User: What is the target, and where does the binder sit?

Expert: It is a bis(5'-nucleosyl)-tetraphosphatase from Traorella. The site spans a helix and neighboring loops, with hydrophobic and charged side chains. Every structure and outcome here is computed, with effects on binding judged from modelled complexes rather than measured.

User: Here is the target: MEKSCGIILYTNIERKRYYLLIKDERGKIGFPKGHIEKNETELECALRETWEETSIMPDINSKFYKQIQYRLPNGSIKHVVYYLGYFEKQVPTHQQGYEHFEYLLLTYQEAIRALTHDNTKKILLDAESYLNQGWHYSF

And the starting design, a 69-residue minibinder: MDFLESFRGFSEETLEIHIKFFQKRLKKLEKKAKKNGSTPESRREFRFSLRILRQLVRALRRKRRRRRR

Here is the predicted structure of the unmutated complex.
Amino acid sequence: MEKSCGIILYTNIERKRYYLLIKDERGKIGFPKGHIEKNETELECALRETWEETSIMPDINSKFYKQIQYRLPNGSIKHVVYYLGYFEKQVPTHQQGYEHFEYLLLTYQEAIRALTHDNTKKILLDAESYLNQGWHYSF
Amino acid sequence: MDFLESFRGFSEETLEIHIKFFQKRLKKLEKKAKKNGSTPESRREFRFSLRILRQLVRALRRKRRRRRR
Repeated sequence: MEKSCGIILYTNIERKRYYLLIKDERGKIGFPKGHIEKNETELECALRETWEETSIMPDINSKFYKQIQYRLPNGSIKHVVYYLGYFEKQVPTHQQGYEHFEYLLLTYQEAIRALTHDNTKKILLDAESYLNQGWHYSF
Repeated sequence: MDFLESFRGFSEETLEIHIKFFQKRLKKLEKKAKKNGSTPESRREFRFSLRILRQLVRALRRKRRRRRR
């Protein structure tokens, strides 16, 4: 059983929402995430991986928490947890001595097409729907 | 990079989350340096992380003062 934790990062530019995606050396496009370590909570893991991979310090949404599970080629189950985080006036870059990513700042429509895996597209849809409901919510 | 403007918009809970994260990170860097010695790169990382932590604490103190009114 493998567990990874990440954060769906978004910002607003000229009143339009953009998501920050990362592209690895193999061309896979997704959200920042990585394996949980001993003595880490899920949130601690998500923050550490986000900091190491992007240097972004987001405002964490306390109500958004989504999981996906899928089977790896070796037959084991991978579990991934995603939080939602807002950032502004921060430029993504990797921490010194860590993996180099290409950073993509994309609208929802661009991001949904760019994401490599369908399960991450579904999670992005959940985030977009959640954020759209937030400003329309009333009794 | 100066994060101070971003931190002023964070909730008290978000500030506490990041403070705990950077406190833990600084302890990790200190432990590493005591065991293996420091490098120019690790010293820069420490100074940068300490600067961030100070900004977070300042933002939290300001938010708590407003709440006490």

What does the mutation K24A do in the binder's second helix?

Expert: Computed binding goes down sharply. Lys24 forms a salt bridge with the target's Glu44 and a hydrogen bond to its Asn39 backbone. Alanine can do neither, which probably frees this edge of the interface.

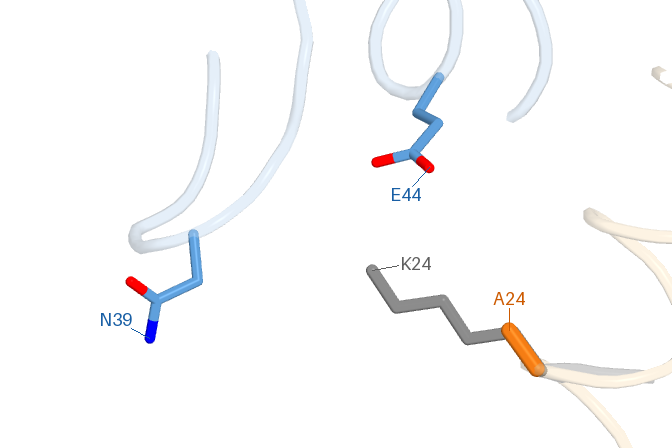
K24A near Asn39 and Glu44, with the old side chain gray, the new one orange and target residues blue. Dashes in these pictures mark polar contacts in a single prediction; a bond that most other predictions lack is treated as absent in the text.

User: And T14L, in the same helix?

Expert: It scores far below the starting design. Leucine still rests against the target's Asp59 but lacks the hydroxyl that lets threonine hydrogen-bond to it. A greasy group likely suits that carboxylate poorly.

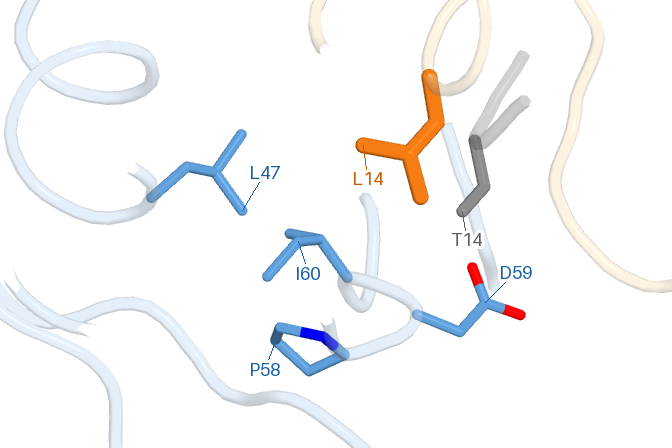
T14L with target residues Leu47, Pro58, Asp59 and Ile60.

User: What about S11R, in the loop before that helix?

Expert: Computed binding is essentially unchanged, so Ser11 stays. Serine only grazes the target's Asp59, whereas arginine forms a salt bridge with it and hydrogen-bonds to the Ile60 backbone. Ordering a flexible side chain may offset that gain.

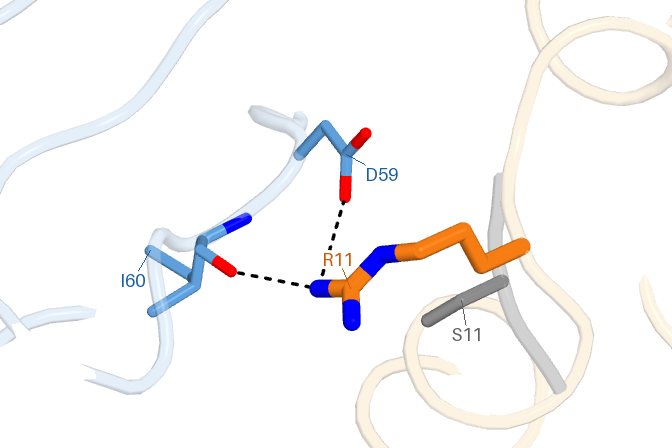
S11R with the target's Asp59 and Ile60.

User: How does E5M fare in the first helix?

Expert: It is computed to be unfavorable. Glu5's salt bridge to the target's Lys89 disappears, and methionine finds no lasting partner. The binder's Ser6 also loses its hydrogen bond to the target's Glu88 backbone, so the cause could go beyond charge.

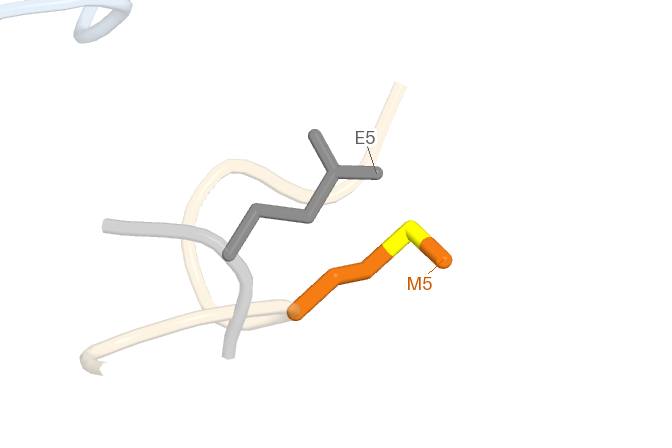
E5M, with the old binder laid onto the new pose and no target residue close enough to draw.

User: What happens with I52D, in the third helix?

Expert: Computed binding goes down. Ile52 lies against the target's Trp51 and Met57, while aspartate keeps only Met57, and other contacts rearrange. A charge is probably ill suited to this hydrophobic patch.

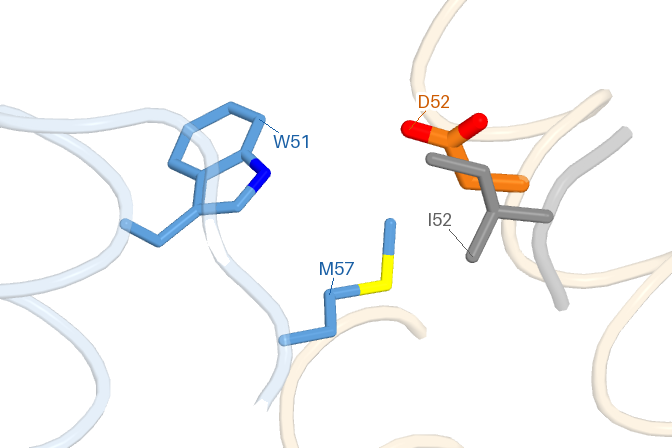
I52D with the target's Trp51 and Met57.

User: And I52V?

Expert: This candidate scores below the starting design. Valine is hydrophobic, yet it too touches Met57 and misses Trp51. Both replacements suggest that isoleucine's reach matters here.

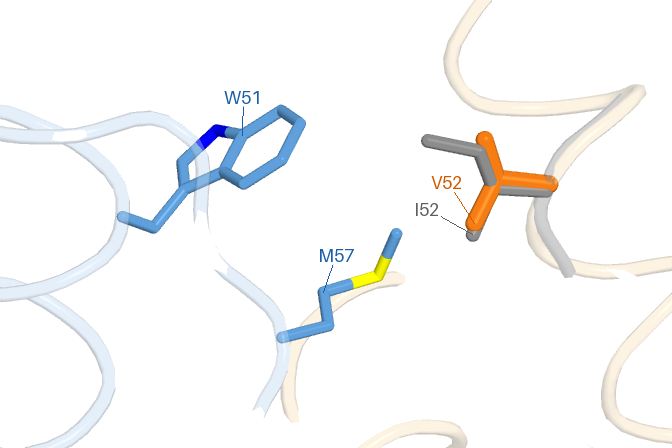
I52V with the target's Trp51 and Met57.

User: What does L56S do, further along that helix?

Expert: It is computed to be strongly unfavorable, and the complex cannot be modelled reliably. Leu56 has no persistent contact with the target, so contacts don't explain this. It may support the binder's own fold.

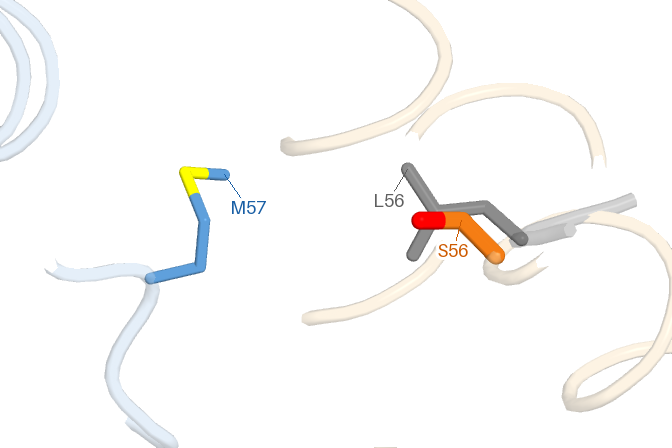
L56S with the target's Met57.

User: How about K28I, in the second helix?

Expert: Computed binding goes down. Lys28 just brushes the target's Glu37, and isoleucine makes no stable contact; the binder's Ile52 also slips off the target's Trp51. Even loose attraction to the glutamate may help.

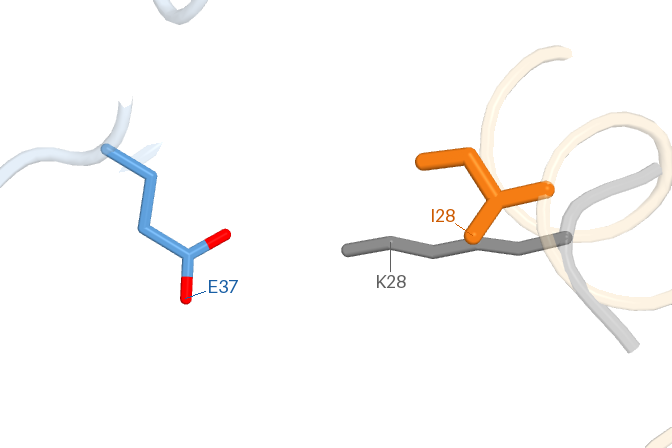
K28I with the target's Glu37.

User: What about F7M, in the first helix?

Expert: Computed binding goes up, and this becomes the best design so far. Methionine lies against the target's Met57, as phenylalanine does. Its flexibility may let neighbors settle: the binder's Phe3 now reaches Trp51 and its Phe10 reaches Met57, though its Ile52 leaves Met57.

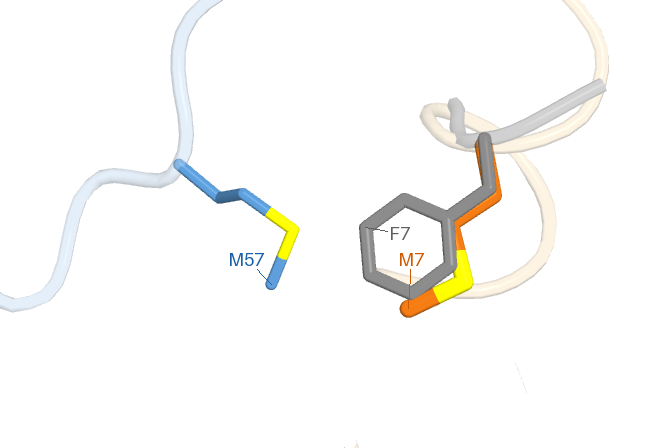
F7M with the target's Met57.

User: With Met7 in place, what does F22Y do in the second helix?

Expert: It scores far below the best design so far. Phe22 touches the target's Trp51 and Met57, but tyrosine keeps only Met57, and the binder's Phe21 and Ile52 lose Trp51 too. The added hydroxyl seems to disrupt a close hydrophobic fit.

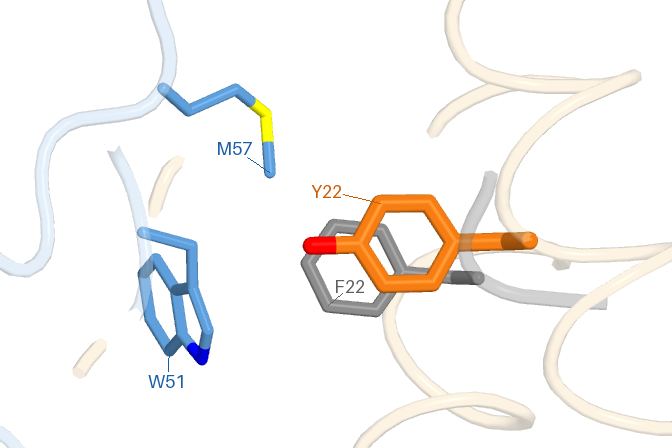
F22Y with the target's Trp51 and Met57.

User: And F10L, in the loop?

Expert: Computed binding goes down steeply, with no trustworthy model of the complex. Phe10 covers the target's Met57, Pro58 and Asp59, a stretch that the smaller, nonaromatic leucine may be unable to span.

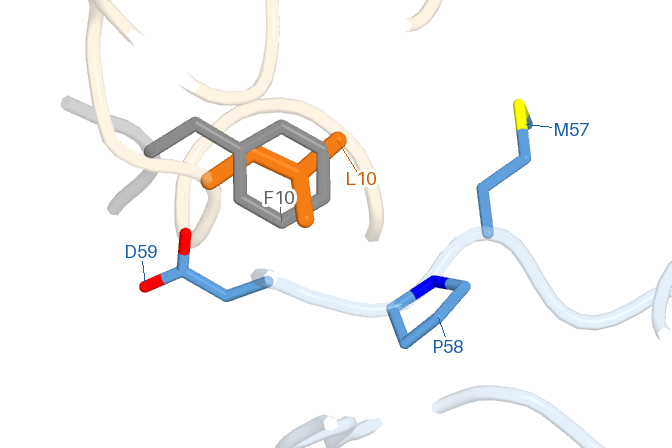
F10L with the target's Met57, Pro58 and Asp59.

User: How does F3Y fare, near the start of the binder?

Expert: It is computed to be favorable and joins F7M in the best design so far. Tyrosine keeps phenylalanine's packing against the target's Trp51, Met57 and Gln90 and adds a hydrogen bond to the Ser55 backbone, which probably explains the gain. The binder's Met1 also picks up the target's Val91, while Ile52 loses Trp51.

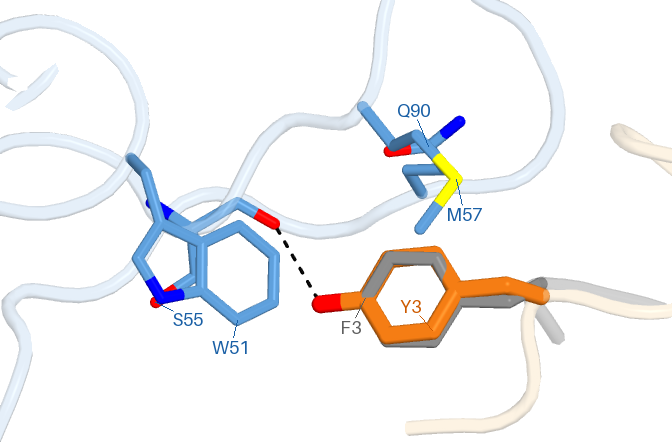
F3Y with the target's Trp51, Ser55, Met57 and Gln90.

User: On that design, what does F10W do?

Expert: It scores about level, so Phe10 stays. Tryptophan keeps the target's Met57 and Asp59 but loses Pro58. The binder's Ile52 and Leu56 gain contact with Met57 as Met7 gives it up. Given the leucine result, a broad aromatic face appears to matter.

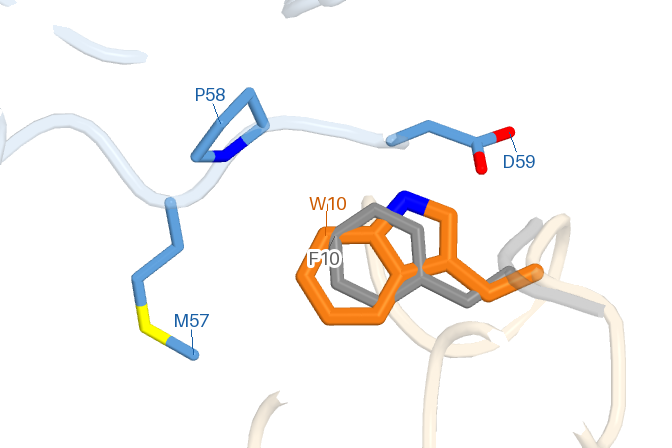
F10W with the target's Met57, Pro58 and Asp59.

User: What about H18Y, in the second helix?

Expert: Computed binding goes down. His18 touches the target's Met57 and hydrogen-bonds to the Pro58 backbone. Tyrosine keeps Met57 and adds Leu47, but loses that bond, which extra packing apparently cannot replace.

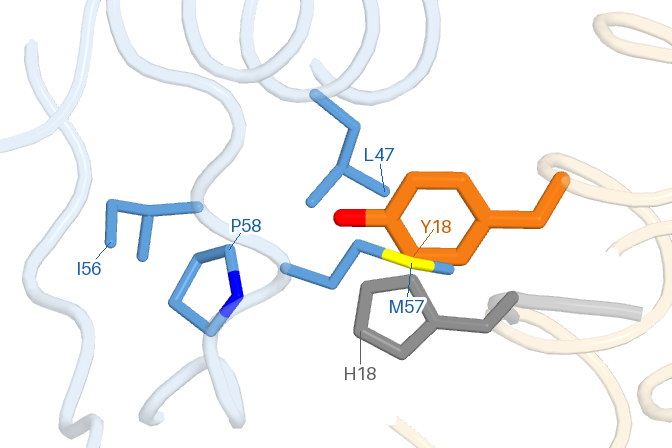
H18Y with the target's Leu47, Ile56, Met57 and Pro58.

User: And Y3Q?

Expert: This mutation is computed to be unfavorable. Glutamine retains the target's Trp51 and Met57 and the hydrogen bond to Ser55, but loses Gln90; the binder's Met1 lets go of Gln90 and Val91. The ring therefore seems to contribute alongside the bond.

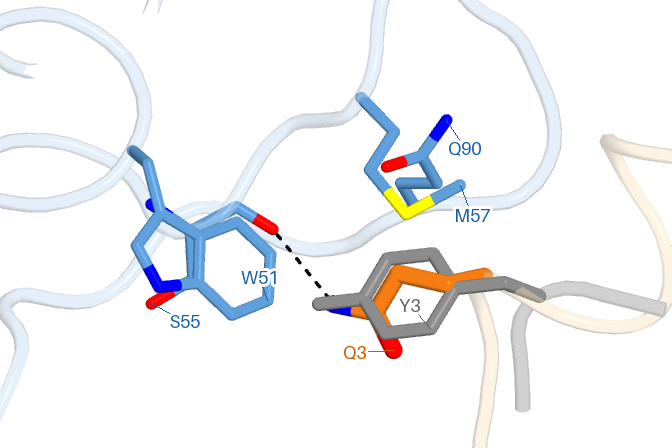
Y3Q with the target's Trp51, Ser55, Met57 and Gln90.

User: What does E5A do?

Expert: Computed binding holds about steady, and Glu5 is kept. Alanine gives up the packing and salt bridge with the target's Lys89, so these look dispensable here. E5M's drop may reflect methionine itself or the different design it enters.

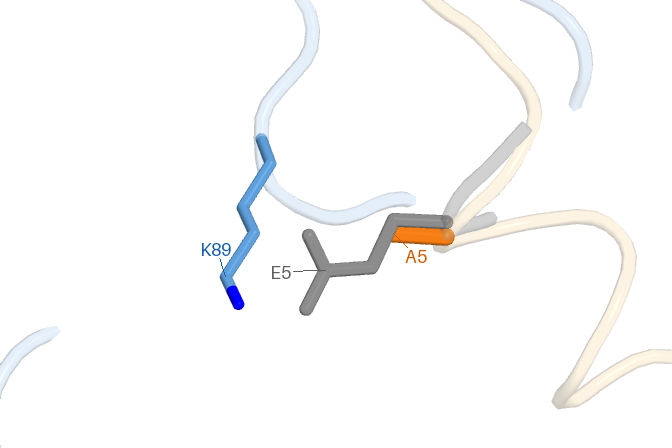
E5A with the target's Lys89.

User: How about S6E, next door?

Expert: It is computed to be roughly neutral, so Ser6 remains. Serine hydrogen-bonds to the target's Gln90 and Glu88 backbone. Glutamate keeps these, packs against those residues and adds bonds to the Lys89 and Gln90 backbones. However, the binder's Glu5 loses Lys89, perhaps cancelling the benefit.

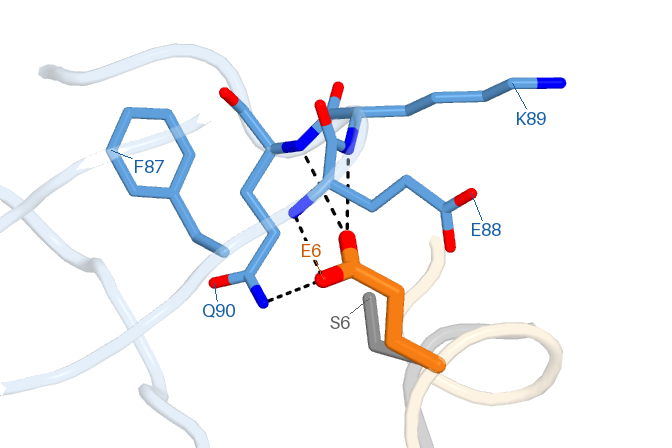
S6E with the target's Phe87, Glu88, Lys89 and Gln90.

User: Which design comes out best overall?

Expert: The one carrying F7M+F3Y. It scores far above the starting design, and its interface is predicted with confidence.

Its sequence is: MDYLESMRGFSEETLEIHIKFFQKRLKKLEKKAKKNGSTPESRREFRFSLRILRQLVRALRRKRRRRRR

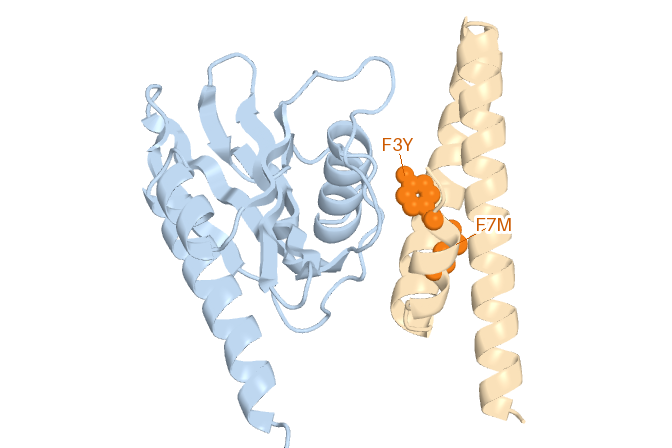
The final complex, with the target pale blue, the binder pale orange and the side chains that differ from the start as orange spheres.

User: So what does this target want from a binder?

Expert: The predictions favor close, largely hydrophobic packing around the target's Trp51 and Met57. On the binder, that means phenylalanine at 22, flexible methionine at 7, a broad aromatic at 10, and tyrosine at 3, which also bonds to the target's Ser55 backbone. The binder's Phe21, Arg25 and Phe48 touch Trp51 as well, but are untested.

Around that patch, they favor polar partners: Thr14 for the target's Asp59, His18 for its Pro58 backbone, Lys24 for its Glu44 and Asn39, and Lys28 near its Glu37. The binder's Ile52 and Leu56 are worth keeping, although neither holds a steady target contact in the final model.

The predictions argue against removing those polar groups, adding a hydroxyl at 22, shrinking the side chains at 3, 10, 52 or 56, or placing methionine at 5. Extra polar contacts from positions 6 and 11 bring no clear computed gain.